# Mutating a minibinder against a PIN domain-containing protein

The target was a PIN domain-containing protein.

Target sequence: MDILLDTHAFLWLTYDAPELSEQAKILFRDVNNNIYFSVVSAWEISVKYQLGKLPLPKLPMDFIEEQRNIYNITTLDLNESSIRYLLTLPNYHKDPFDRMLICQALTHDLTLLTTDSFIRQYPVKTIW

Starting binder sequence: MKDFLDDSTSEQTRRNVYRPLARYYVKKYGKDSKKFYDLMEEQRKLVFGDNKELAREVLKEVLQ

Modelled complex:
């Protein structure tokens, strides 16, 4: 399964948070799954860190790189074809970062690992 | 993304956020440093809000 992390799922994984579901933990351990982390989520984390809303024990990109290597997570870049999807999205969800993650999942036929009920209203594959 | 640390965030996640910060700053500034304690007080407000006892528990664990 080709899985795209939402930003919360990534952070819950990195902090070994109890908010992470048992199914999500199984998905991370399954070597047949390809796990992707978007540059859009990296951007969101960096913005929240800069605003003082997300404490990290190192600079965001150093933290992200370290955690991706630990869990064998692949970076997903953002291209213009994914951005073109944005105009087709209904306004069920207002968060611009989450809207771009939905676009990337649709463009690349990825399953979003998310618990967000607004994201589940879109024609995107989700799991939790 | 909504704030990662909000009213629904578990106590265990808050501890797991705060502990690495404490380990990083104690290594960087030392356990007898005013700067260490000032920084951890700022982080306590962000991570635990008004709950000073949970922050003290984590600092005690890190500083043993």

All structures and binding changes described here were predicted by computation, and none was measured.

## Mutant 1

Changing Pro20 to Lys in the binder's first helix gave a mutant expected to bind more tightly than the starting design. The proline had rested on target Pro57, whereas the lysine lay against target Tyr15. Binder Val17 and Val47 gained contact with target Pro55, and binder Tyr24 with target Lys58, although binder Asn16 stopped packing against Tyr15. Proline lacks the backbone NH that helices use for hydrogen bonding, so its removal may also have eased the helix into place. This mutant became the current lead.

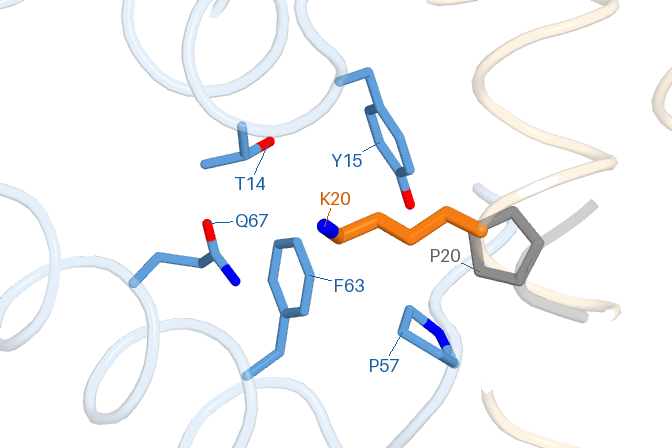
Pro20 to Lys near target Tyr15 and Pro57, with the old side chain gray, the new one orange and target residues blue. Throughout, dashed lines are the polar contacts of just the one model drawn; some don't hold up in repeat predictions, and the text doesn't count them.

## Mutant 2

Following Asp3 to Trp, Ser10 to Asn and Thr13 to Lys, the target was predicted to be bound far worse than by the current lead. Binder Asp3 had only grazed the target, but Ser10 and Thr13 had both hydrogen-bonded to target Glu19. Small hydroxyl side chains suit a carboxylate, so losing them was a plausible cost, though the mutant could not be placed reliably enough to tell.

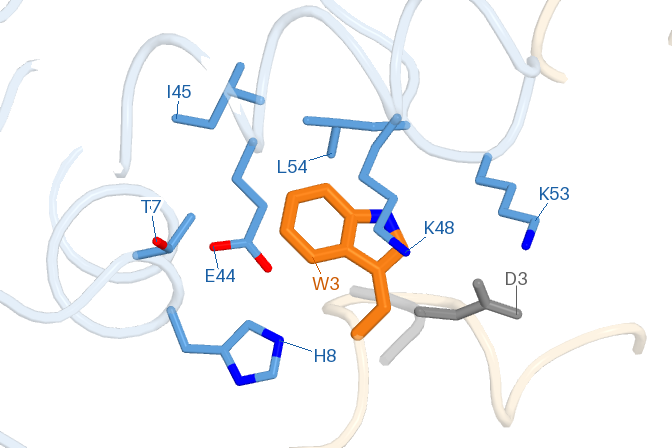
Asp3 to Trp beside target His8, Lys48 and Lys53.

## Mutant 3

The mutant combining Leu21 to Ile, Leu46 to Trp and Val47 to Phe was classed as strongly affinity-lowering in the prediction. In the current lead, these binder residues converged on target Pro55 from both helices. Large aromatic rings may have crowded that spot, but no trustworthy complex emerged to confirm it.

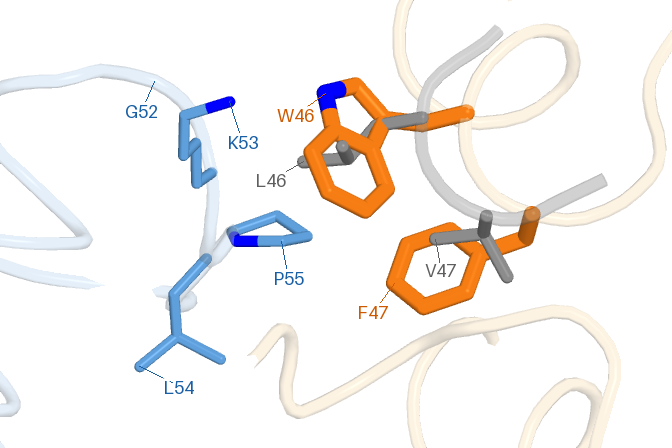
Leu46 to Trp and Val47 to Phe around target Lys53 and Pro55.

## Mutant 4

Thr9 to Asn, Ser10 to Tyr and Leu21 to Tyr added up to a large predicted setback. Binder Thr9 had been peripheral, while Ser10 had bonded to target Glu19 and Leu21 had nestled against target Pro55, Leu56 and Pro57. Tyrosine might have been too bulky at either site, although the mutant's binding geometry remained uncertain.

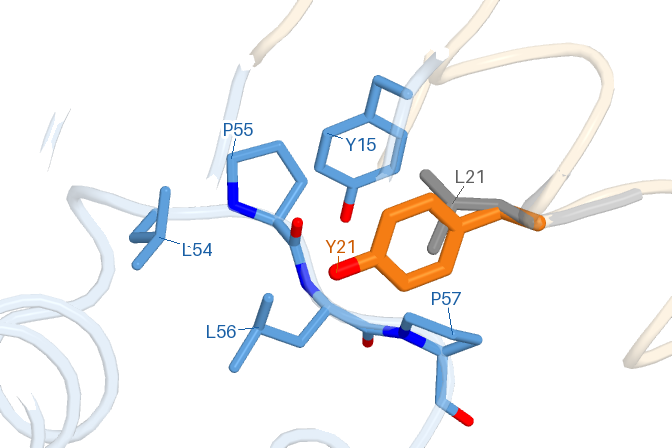
Leu21 to Tyr near target Tyr15 and Pro55, with the mutant superimposed on the earlier design's pose.

## Mutant 5

The computed effect on affinity of Asp3 to Leu, Leu21 to Tyr, Arg23 to Lys and Leu46 to Glu was severely detrimental. Binder Asp3 and Arg23 had made little contact, but Leu46 had leaned on target Lys53 and Pro55. With no dependable structure, suspicion fell on the recurring Tyr21 and on putting a charge beside a nonpolar proline ring.

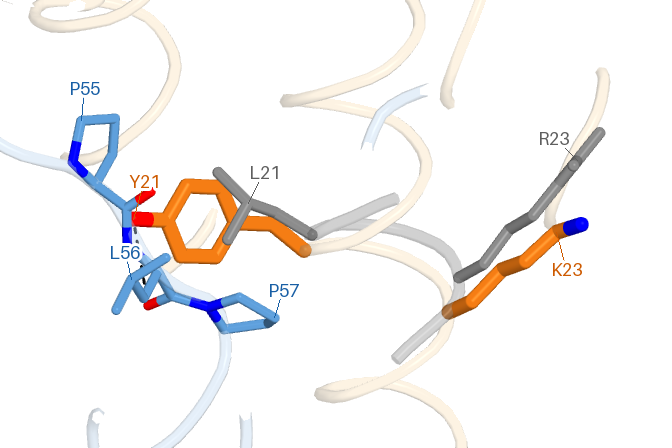
Leu21 to Tyr and Arg23 to Lys, with target Pro55, Leu56 and Pro57.

## Mutant 6

With Phe4 to Ala, Leu5 to Ile, Ser10 to Thr and Leu21 to Val, the binder was expected to hold the target far more weakly than the current lead did. Binder Phe4 had sat among target His8, Leu11, Trp12, Tyr15 and Leu54. Alanine would leave much of that largely hydrophobic site empty, but the mutant found no convincing placement and the other mutations could also have contributed.

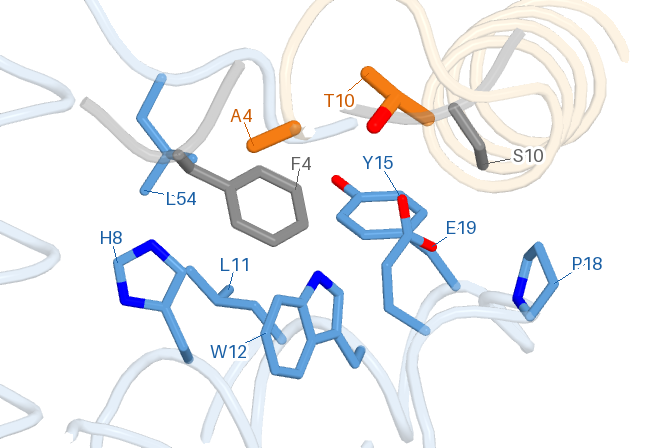
Phe4 to Ala and Ser10 to Thr, overlaid on the earlier design's pose, with target Trp12, Tyr15 and Glu19.

## Mutant 7

After Leu21 to Asn, Tyr25 to Phe and Leu46 to Ile, modelled binding was better than with the current lead. Where binder Leu21 had offered only packing, Asn21 hydrogen-bonded to target Tyr15 and the backbone of Pro55 while still touching Pro57. Its amide apparently satisfied polar groups within an otherwise greasy patch.

Binder Phe25 settled onto target Pro57, which the tyrosine had only brushed, and Ile46 kept target Pro55 but gave up Lys53. Binder Gln43 also reached Pro55 as Val17 left it. All three mutations were carried forward.

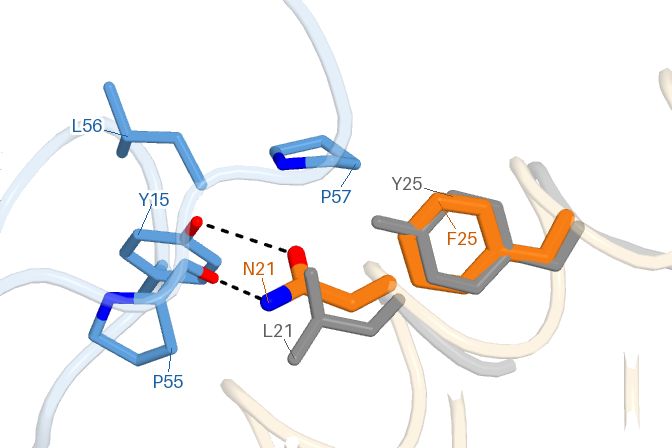
Leu21 to Asn and Tyr25 to Phe beside target Tyr15, Pro55 and Pro57.

## Mutant 8

Phe4 to Met, Val17 to Met, Phe25 to Lys and Val47 to Leu were together predicted to lower affinity. Unlike the phenylalanine, binder Met4 missed target Trp12 and Tyr15, reaching Thr7, Glu44 and Lys48 instead. Binder Lys25 scarcely met target Pro57, while positions 17 and 47 kept their partners. The loss of either aromatic ring could have explained the decline.

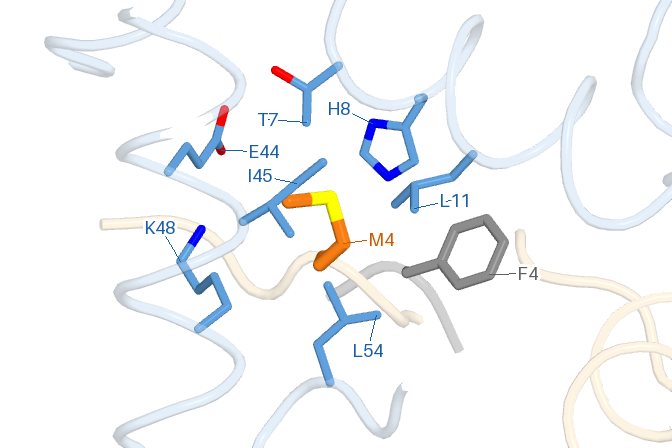
Phe4 to Met among target His8, Leu11, Glu44 and Lys48.

## Mutant 9

For Lys20 to Asn, Phe25 to Tyr and Gln43 to Met, the prediction was a major setback. In the current lead, binder Lys20 touched target Tyr15 and Phe63, Phe25 touched target Pro57, and Gln43 touched target Pro55. The mutant's position on the target was unresolved, so contacts could not account for the size of the drop.

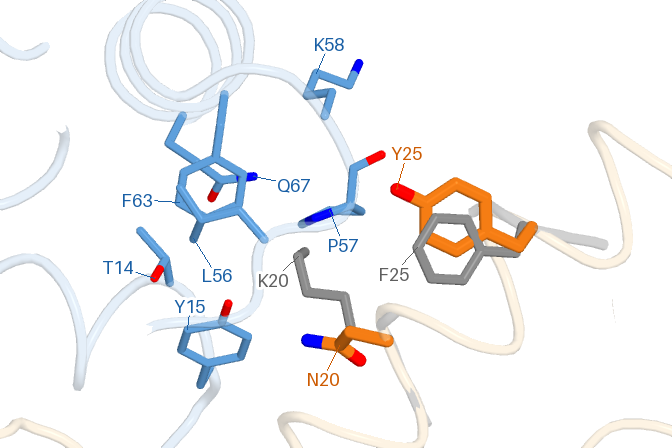
Lys20 to Asn and Phe25 to Tyr near target Tyr15, Pro57 and Phe63.

## Mutant 10

Asn21 to Met alone had a detrimental effect on predicted affinity. The binder's methionine lay along target Pro55, Leu56 and Pro57 but lost the hydrogen bonds to Tyr15 and the Pro55 backbone. Binder Val17 also replaced Gln43 against Pro55. Nonpolar contact seemed a poor trade for those bonds.

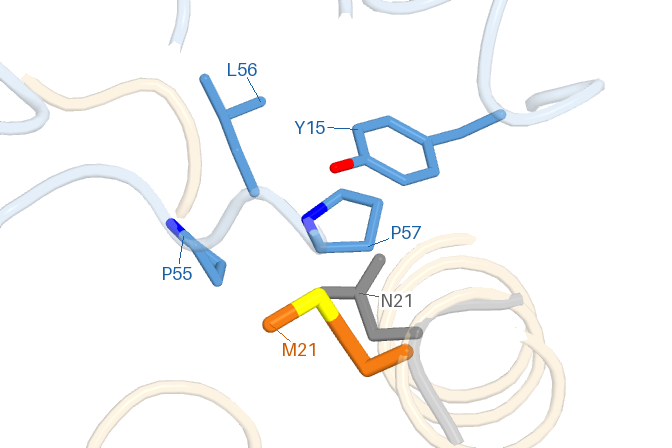
Asn21 to Met beside target Tyr15, Pro55, Leu56 and Pro57.

## Mutant 11

A binder carrying Asp3 to Leu, Thr9 to Arg, Val17 to Gln and Asn21 to Phe was expected to bind much more weakly than the current lead. No reliable arrangement was found for it. Phenylalanine could not have supplied the hydrogen bonds of binder Asn21, and glutamine may have suited the ring of target Tyr15 less well than Val17 had.

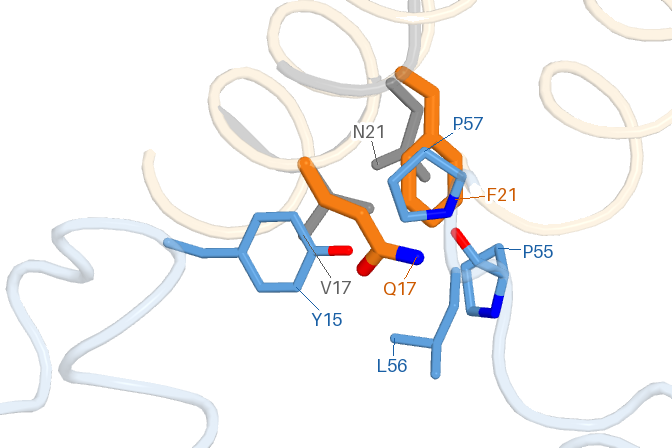
Asn21 to Phe and Val17 to Gln near target Tyr15 and Pro55, superimposed on the earlier design's pose.

## Mutant 12

Following the reversion of Asn21 to Leu, the target was predicted to be bound less well than by the current lead. Like methionine, leucine covered target Pro55, Leu56 and Pro57 without hydrogen bonding. This isolated one of the mutations in mutant 7 and indicated that binder Asn21 mattered in itself, so the asparagine stayed.

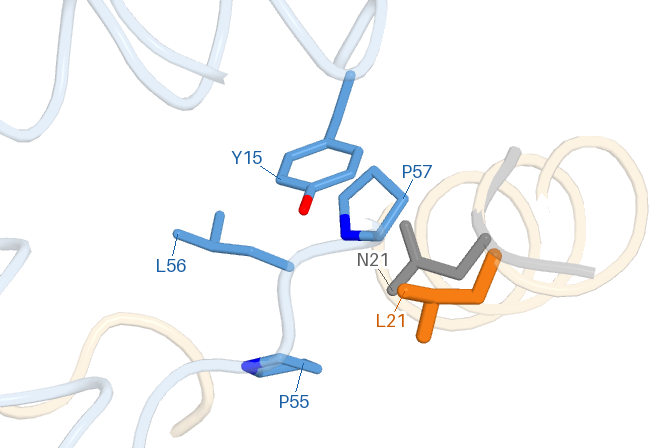
Asn21 to Leu with target Tyr15, Pro55, Leu56 and Pro57.

## Mutant 13

The mutant with Met1 to Asp, Lys2 to Arg and Val47 to Ile was computed to be affinity-enhancing. Binder Asp1 exchanged the methionine's packing and backbone hydrogen bonds for a salt bridge with target Lys48, while sitting close to the like charges of target Glu44 and Asp95. Binder Arg2 settled against target His8 as Phe4 lost that contact, and Ile47 remained on target Pro55. These mixed changes did not clearly explain the gain. All three mutations entered the current lead.

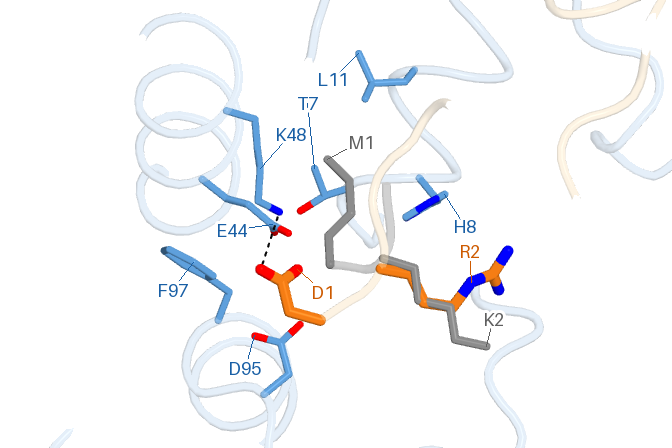
Met1 to Asp and Lys2 to Arg near target His8, Glu44, Lys48 and Asp95.

## Mutant 14

Lys20 to Val, Tyr24 to Ser, Val26 to Leu and Gln43 to Asn amounted to a predicted improvement. Binder Val20 kept target Tyr15 but relinquished Thr14 and Phe63. Binder Ser24 lost the tyrosine's contacts with target Lys58, Glu66 and Gln67, yet stayed on Pro57 and hydrogen-bonded to its backbone.

Binder Leu26 and Asn43 made little or no contact, while Asn21 gained packing against target Leu56. Smaller side chains may have let the first helix fit this loop more closely, though no mutation was tested alone. This mutant became the current lead.

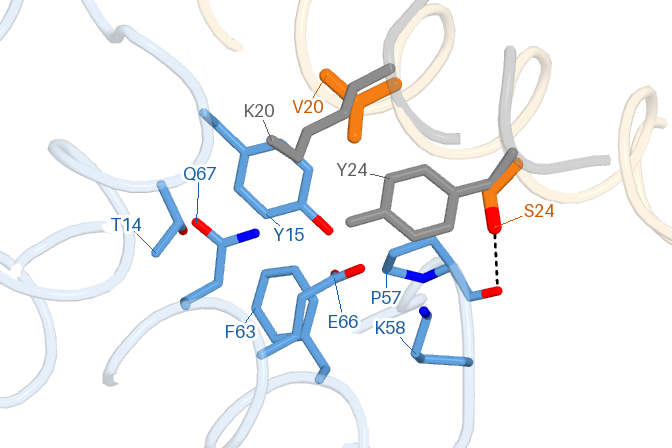
Tyr24 to Ser and Lys20 to Val with target Tyr15, Pro57, Glu66 and Gln67.

## Mutant 15

The modelled effect on affinity of Arg2 to Lys, Gln12 to Glu and Ser24 to Tyr was unfavorable. Binder Lys2 lost the packing and hydrogen bond that arginine by then made with target His8, while Glu12 stayed on target Pro18. Binder Tyr24 regained target Lys58, Glu66 and Gln67 but forfeited the Pro57 backbone bond. Its wider reach apparently did not offset the losses.

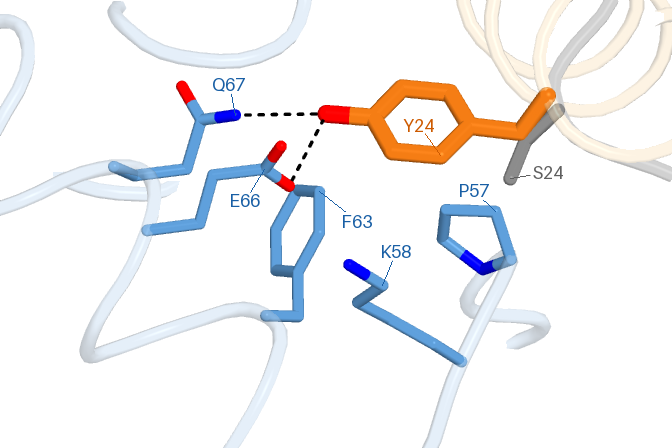
Ser24 to Tyr beside target Pro57, Lys58, Glu66 and Gln67.

## Mutant 16

Arg2 to Lys, Val17 to Ile and Val20 to Met were expected to weaken binding relative to the current lead. Binder Lys2 gained a salt bridge with target Asp98 but no longer hydrogen-bonded to His8. Binder Ile17 and Met20 both stayed on target Tyr15, yet Phe4 slipped off target Trp12 and Tyr15, and Asn21 lost its bond to Tyr15. Extra bulk around that tyrosine may have displaced its other partners. The mutations were not kept.

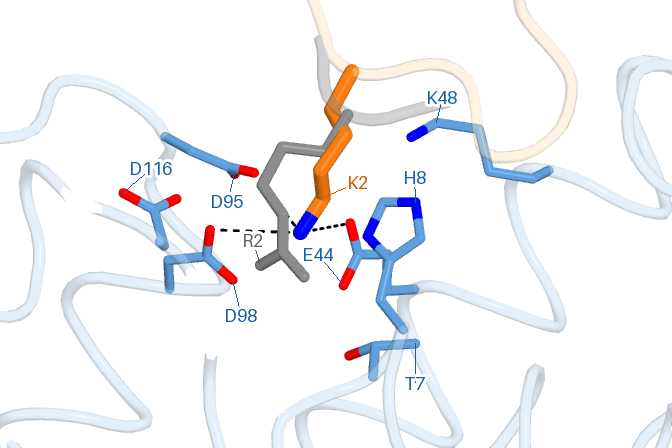
Arg2 to Lys near target His8, Lys48 and Asp98.

## What the predictions favored

Mutant 14 was the best design overall, with a confidently modelled interface and far better predicted binding than the start.

Final binder sequence: DRDFLDDSTSEQTRRNVYRVNARSFLKKYGKDSKKFYDLMEENRKIIFGDNKELAREVLKEVLQ

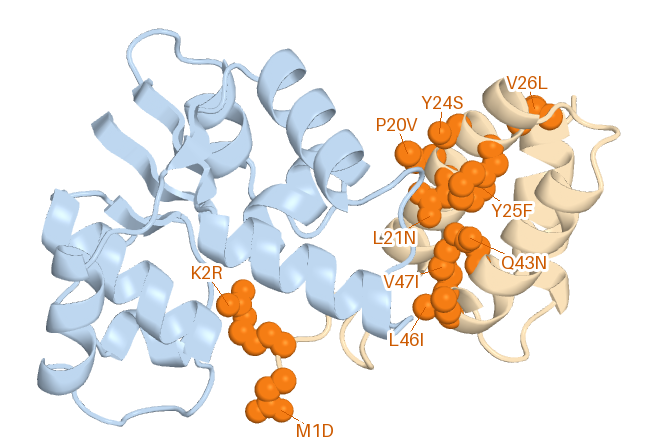
The final complex, with the target pale blue, the binder pale orange and side chains that differ from the start as orange spheres.

The predictions favored an aromatic ring at binder position 4, set against target Leu11, Trp12 and Tyr15, with Arg2 engaging target His8. In the final model, binder Asp3 rather than Asp1 paired with target Lys48. The small hydroxyl residues Ser10 and Thr13 held target Glu19, and Asn16 bonded to the target backbone beside Val17 and Val20, which covered target Tyr15.

Along the target's loop from Pro55 to Pro57, the favored binder combined nonpolar packing from Leu5, Phe25, Ile46 and Ile47 with short polar side chains, Asn21 and Ser24, that reached the backbone. Asn21 had the clearest support, since leucine and methionine each fared worse there. Other changes to avoid, judged only in combination, were replacing Phe4 or Ser10, putting aromatic rings at positions 21, 46 or 47, and placing charges at 25 or 46.